The starting design is an 80-residue minibinder that lays two helices against its target, a CoA-binding domain-containing protein. Every structure and every effect on binding described here is computed, not measured.

Target sequence: MMKNKKTLLLGATTKTDRYAFRAINALTQKGHTVIAIGQNAGEVAGVKIHTKAIPVKNIDTVTLYLNPTRQRDYYNYIIEAQPKRVIFNPGTENPELYQLLELNNIEAEVACTLVLLATNQY

Starting binder: DKNLSPEEREKIAEFRKKRFLKWLNKSLRLYRASGLSEKEKEDYYELLIEIIEDMAKKYPEFADPKFFNYLLKILNEGLD

Structure prediction before any mutation:
């Protein structure tokens, strides 16, 4: 693992059958720092799940595990975080947020975080 | 929560299908470039098929047999 890409993961959960749970484990295993925000407090792989949008710094990547409706609460938070990219995992695609990211010169990536990690392309 | 017209539903469905096809093709390119072990290839296939199946559970345009079988064809040909 050559580079830590500090990751803000939105839609975190402790439910083990969810892609977000699997992603926190995989990100941590690959040496990425994870800040996790979700509806319910908890901990996954040593990463605390915050239930409120906490202040963040130096975010490389935002990865979304939220449907478009829930994404609306995070638009300003994502823009203010100024990540290098935002990953729309399958099922999270949101035309409105794509447009906001383009207006703010933030890359929108069509990808699955788990796929990128499995192929060392994260 | 909104009652979308059939035309609006079709536009959203087409957007979603287009983005998913881009994702699937990218995932297959990464697979071919990554030098995965045989076990890792099996795990990768199972992840991609799981995602395709889950999209079909979430969205009716992905449950359509024509599109679902098209995705499976792309997946299976891309992993040969």
């Amino acid at each position: 693992m050559m580079k830590n890409k500090k990751t803000l993961l939105l839609g975190a959960t402790t439910k083990t059958d969810r892609y977000a749970f699997r992603a926190i484990n995989a990100l941590t295993q690959k040496g990425h720092t994870v800040i996790a925000i979700g509806q319910n407090a908890g901990e996954v792989a040593g990463v605390k799940i915050h239930t409120k949008a906490i202040p963040v710094k130096n975010i490389d990547t935002v990865t979304l595990y939220l449907n478009p409706t829930r994404q609306r609460d995070y638009y300003n938070y994502i823009i203010e975080a100024q990540p290098k990219r935002v990953i729309f995992n399958p099922g999270t695609e949101n035309p409105e947020l794509y447009q906001l990211l383009e207006l703010n010169n933030i890359e929108a990536e069509v990808a699955c975080t788990l796929v990128l990690l499995a192929t060392n392309q994260y | 929560d909104k009652n979308l017209s059939p035309e609006e539903r079709e536009k959203i469905a087409e957007f979603r299908k287009k983005r998913f096809l881009k994702w699937l093709n990218k995932s297959l390119r990464l697979y071919r470039a990554s030098g995965l072990s045989e076990k890792e290839k099996e795990d990768y296939y199972e992840l991609l098929i799981e995602i395709i199946e889950d999209m079909a559970k979430k969205y009716p345009e992905f449950a359509d047999p024509k599109f679902f079988n098209y995705l499976l064809k792309i997946l299976n040909e891309g992993l040969d």

The binder's first helix runs from a patch around target P95 and Y98, past P90 and E109, to T119. Its second helix covers target V115 and L114, then reaches Y19, R22 and the P90–G91 loop. Each variant is built on and compared with the baseline, meaning the best design so far, and every change is to the binder.

Q: F15, in the first helix, rests against target E93, P95 and Y98. Would F15→V give a better binder?

A: No, it is predicted to be far worse. No reliable bound structure emerges, probably because valine is too short to cover the patch that the phenyl ring spans.

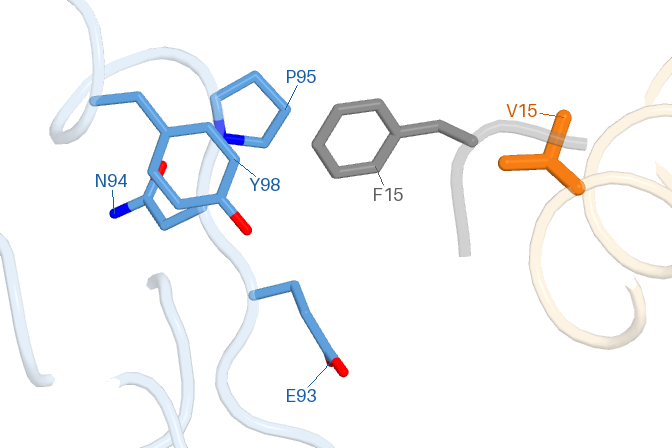
F15→V beside target E93, P95 and Y98, with the old side chain gray, the new one orange and target residues blue. These views use one predicted model apiece and draw its polar contacts as dashes; the text follows the consensus of the predictions, so the two can differ.

Q: L30, in the first helix, touches target T119 and Q121, while L48, in the second, grazes target V115. Would L30→V with L48→F bind less well than the baseline?

A: Yes, predicted binding is far poorer, with no convincing placement on the target. Lost reach at 30 or added bulk at 48 could be responsible.

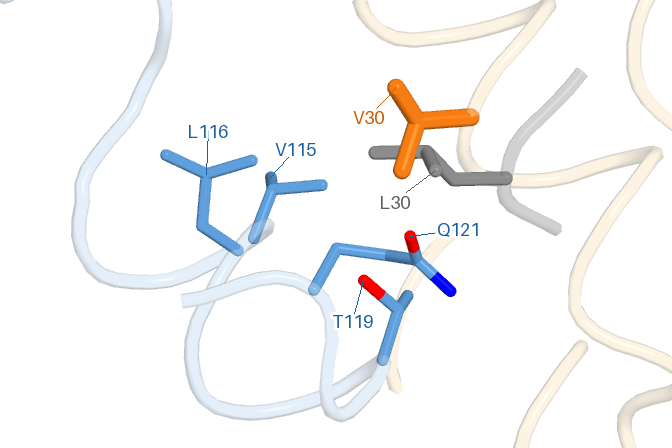
L30→V near target V115, T119 and Q121.

Q: R19, in the first helix, lies against target E93, Y98 and V110. What is the binding outcome of R19→E?

A: A predicted improvement, and this becomes the baseline. Glutamate loses target V110 but stays against E93 and Y98, adding a hydrogen bond to the latter. A carboxylate is a good partner for a tyrosine hydroxyl, which may explain the gain.

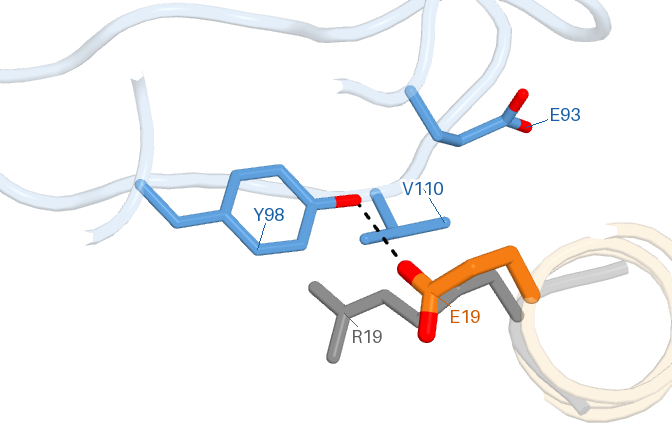
R19→E with target E93, Y98 and V110.

Q: Y31, in the first helix, only brushes target T119. Is Y31→Q likely to reinforce the interaction?

A: No, it is expected to undermine it. Glutamine makes the same glancing contact, while binder E19 loses its packing against target Y98. The local contacts don't explain the decline.

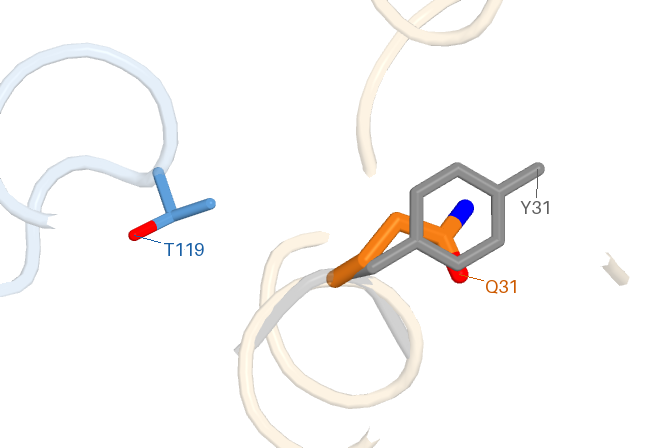
Y31→Q beside target T119.

Q: L30→R puts a charge where leucine meets target T119 and Q121. Is this version a better binder than the baseline?

A: No, it is modelled as far poorer and has no dependable bound arrangement. A long, charged side chain probably makes a bad substitute for leucine's compact nonpolar surface.

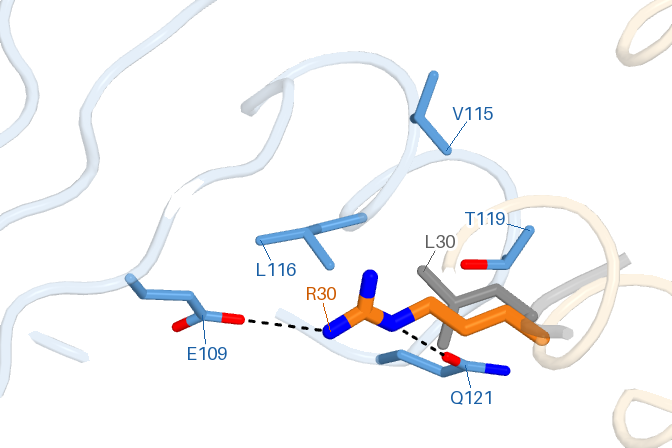
L30→R with target E109, T119 and Q121.

Q: W23, in the first helix, covers target P90, A111 and C112, and L47, in the second, meets target L114. Would W23→F with L47→W give a better binder?

A: No, the prediction is a worse one. F23 keeps the same partners and W47 adds target V115 and A118, but binder I51 and D54 stop packing against target Y19. The bulky W47 may displace the second helix, though neither change is tested alone.

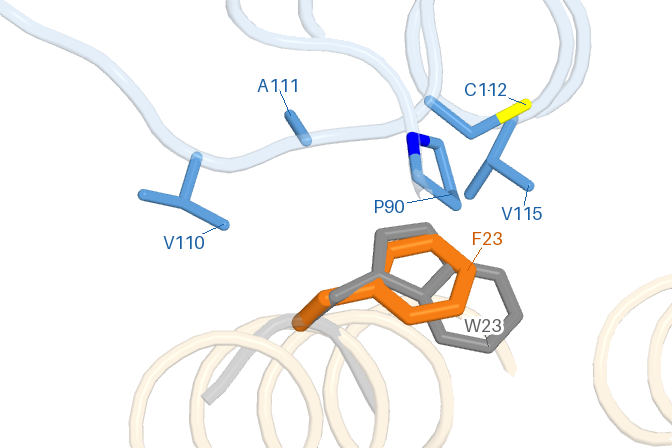
W23→F against target P90, A111 and C112.

Q: K26, in the first helix, forms a salt bridge with target E109. Would K26→A bind less well than the baseline?

A: Yes, far less well in the prediction, which finds no trustworthy complex. Alanine has neither lysine's charge nor its reach, suggesting that the salt bridge helps anchor this helix.

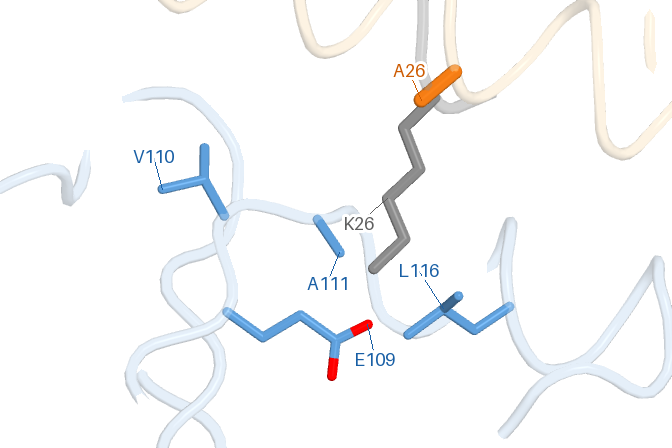
K26→A near target E109 and A111.

Q: Y44, in the second helix, sits against target V115 and T119. What does Y44→F do to binding?

A: It brings a large predicted improvement and joins the baseline. Phenylalanine touches the same two residues, so the contacts alone don't explain the gain. One possibility is that tyrosine's hydroxyl is costly to bury against this largely nonpolar surface.

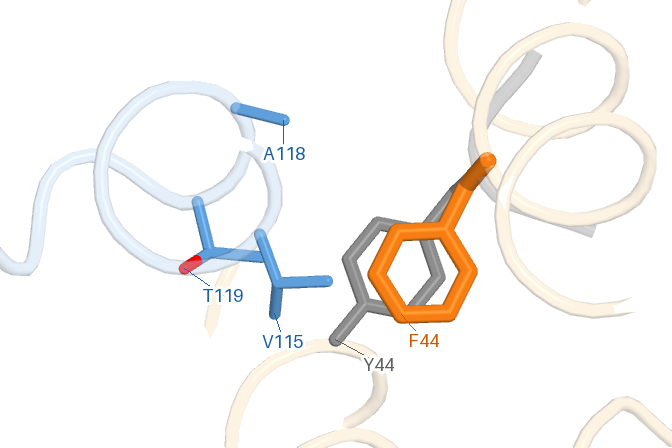
Y44→F beside target V115, A118 and T119.

Q: In this baseline, M55 in the second helix leans on target G91. Is M55→L likely to strengthen the interaction?

A: No, it is predicted to weaken it greatly. Leucine contacts target P90 instead, and binder F15 loses target Y98. Methionine's flexible, unbranched chain may fit this loop in a way that branched leucine cannot.

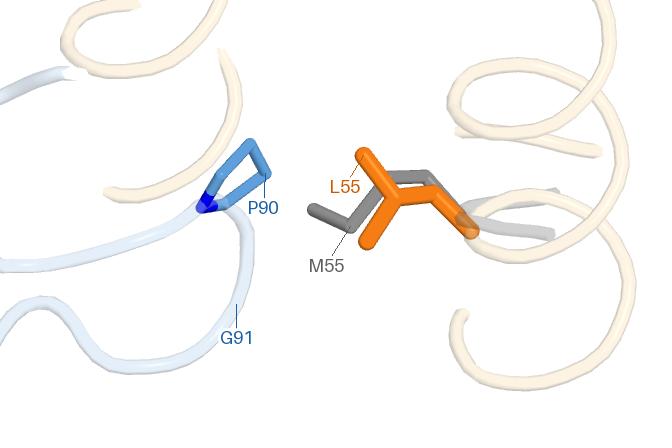
M55→L at target P90 and G91.

Q: F44→S replaces the ring lying on target V115 and T119 with a small polar group. Is this version the better binder?

A: No, it is computed to be poorer. Serine makes no lasting contact, although binder S27 and Y31 now press against target V115, and Y31 against target T119. These contacts apparently cannot replace a nonpolar ring.

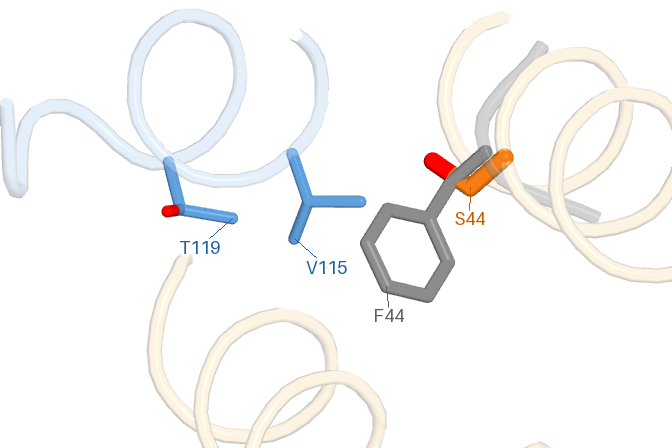
F44→S near target V115 and T119.

Q: L30 contacts target T119 and Q121, while D54, in the second helix, touches and hydrogen-bonds to target Y19. Would L30→W with D54→I improve on the baseline?

A: No, predicted binding is far worse, and the binder's placement is uncertain. Crowding at 30, loss of the hydrogen bond at 54, or both could account for it.

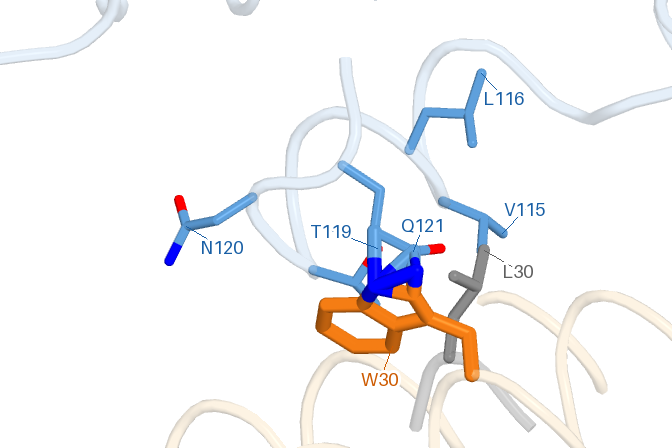
L30→W among target L116, T119 and Q121.

Q: In the second helix, L47 touches target L114, and I51 meets target Y19 and P90. Would L47→I with I51→F bind less well than the baseline?

A: Yes, it is expected to bind far less well, and no clear binding mode appears. Both positions stay hydrophobic, so shape is the likely problem, though either change could be the cause.

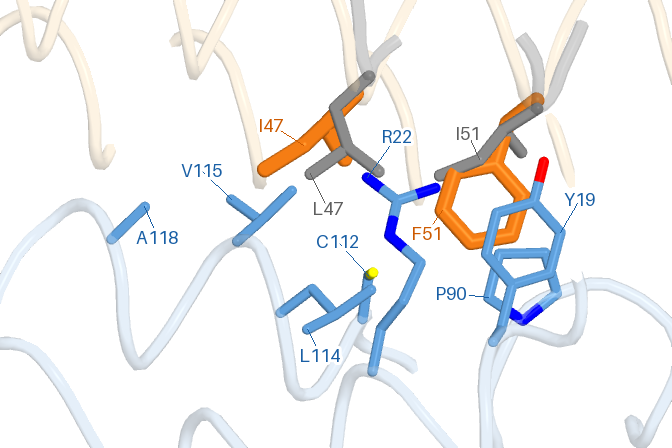
I51→F and L47→I with target Y19, P90 and L114.

Q: In the first helix, E19 touches target E93 and hydrogen-bonds to target Y98, while S34 rests on target T119. What is the outcome of E19→D with S34→D?

A: A large reduction in predicted binding, with no reliable complex. The shorter D19 might fail to reach target Y98, or D34 might force a charge against the target's surface.

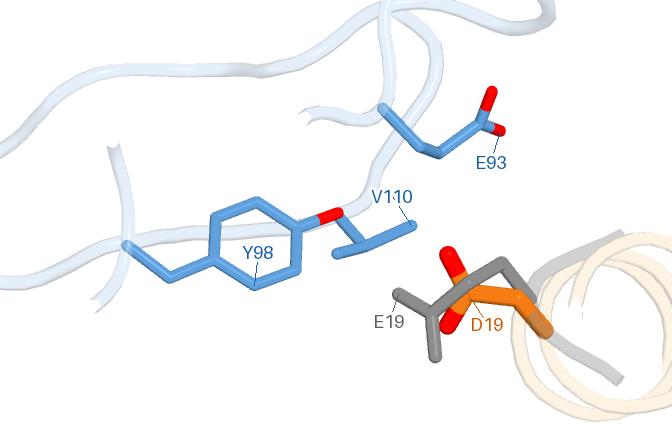
E19→D beside target E93, Y98 and V110.

Q: Y59, in a binder loop, starts out hydrogen-bonded to the backbone of target G91 but only skims it in this baseline. Is Y59→S likely to reinforce the interaction?

A: No, predicted binding is about the same, so the baseline stands. Serine has no stable contact, and binder D54 loses its hydrogen bond to target Y19. Neither that bond nor the ring at 59 seems essential.

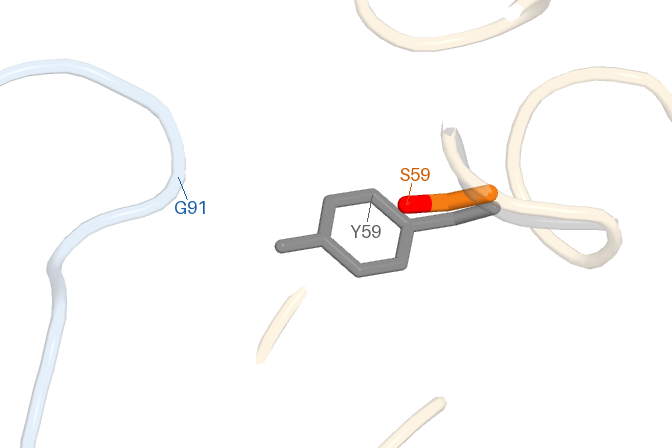
Y59→S near target G91.

Q: L30→A trims the side chain facing target T119 and Q121 to a methyl group. Does this version bind better than the baseline?

A: No, it is modelled as a far poorer binder. Alanine still touches both residues, but binder F20 loses target P90. Leucine's volume may help seat the whole first helix.

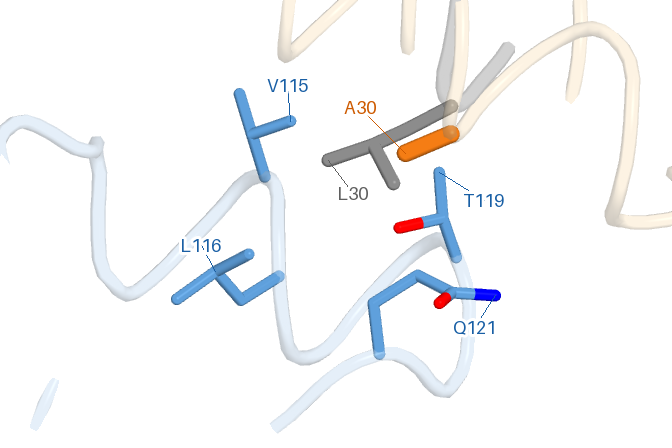
L30→A with target V115, T119 and Q121.

Q: D1, in the loop at the binder's N-terminus, has no regular contact with the target. Would D1→E give a better binder?

A: No, the prediction is an equivalent one, and the change is not kept. Glutamate also stays clear of the target and carries the same charge, which probably explains why.

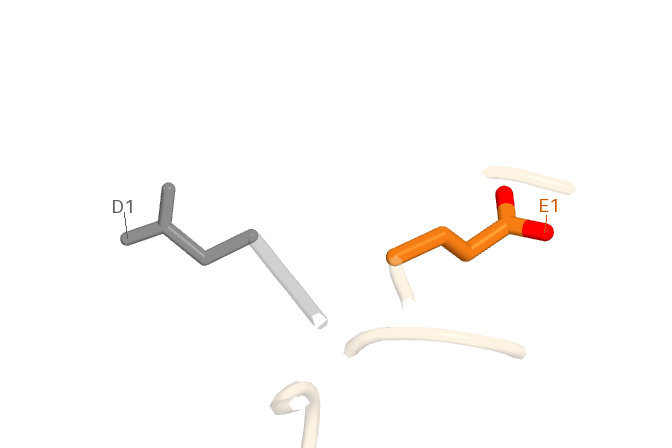
D1→E, with the old binder overlaid on the new pose and no target residue near enough to draw.

Q: In the first helix, W23 lies across target P90, A111 and C112, and S34 meets target T119. Would W23→M with S34→A bind less well than the baseline?

A: No, it is predicted to bind better, and both changes are kept. Each position retains its partners. Binder E19, K26 and S27 gain contacts with target V110, A111 and V115 respectively, while binder F44 loses target T119. Slimmer methionine and helix-favoring alanine may let the helix settle closer, but neither can be credited alone.

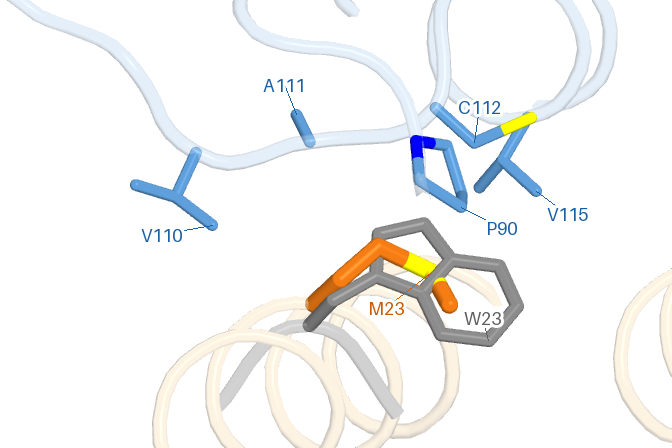
W23→M against target P90, A111 and C112.

The best design overall carries R19→E, W23→M, S34→A and Y44→F. It is predicted to bind far better than the start, and its interface is modelled with confidence.

Its sequence: DKNLSPEEREKIAEFRKKEFLKMLNKSLRLYRAAGLSEKEKEDFYELLIEIIEDMAKKYPEFADPKFFNYLLKILNEGLD

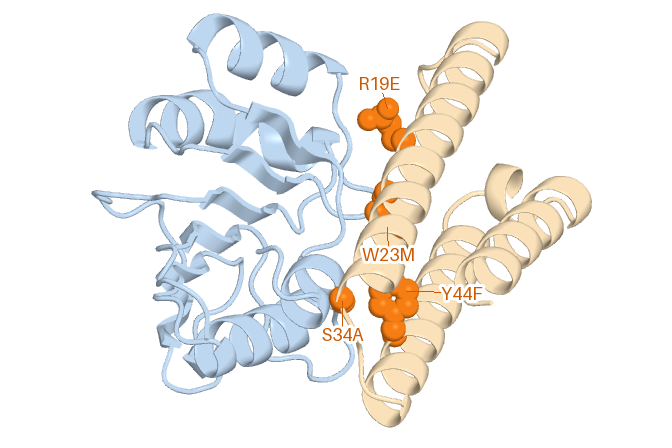
The whole final complex, with the target pale blue, the binder pale orange and side chains that differ from the start as orange spheres.

So what does this target want? Along the binder's first helix, the predictions favor a phenyl ring at 15 over target P95 and Y98, glutamate at 19 to hydrogen-bond with target Y98, and lysine at 26 opposite target E109. Hydrophobic F20 and M23 cover target P90, with M23 favored in combination with a small alanine at 34. Position 30 appears to need leucine's size and shape, since every variant replacing it fares far worse.

Along the second helix, they favor phenylalanine over tyrosine or serine at 44, against target V115, and flexible methionine at 55, against the target's P90–G91 loop. Aliphatic L47 and I51 and acidic E50 and D54 surround target Y19, with E50 also pairing with target R22. The changes tried at 1 and 59 matter little.

The predictions argue against shrinking the side chains at 15, 26, 30 or 44, putting arginine at 30 or leucine at 55, and swapping even the peripheral Y31 for glutamine. Extra bulk at 47, 48 or 51 also looks risky, though that evidence comes only from paired changes.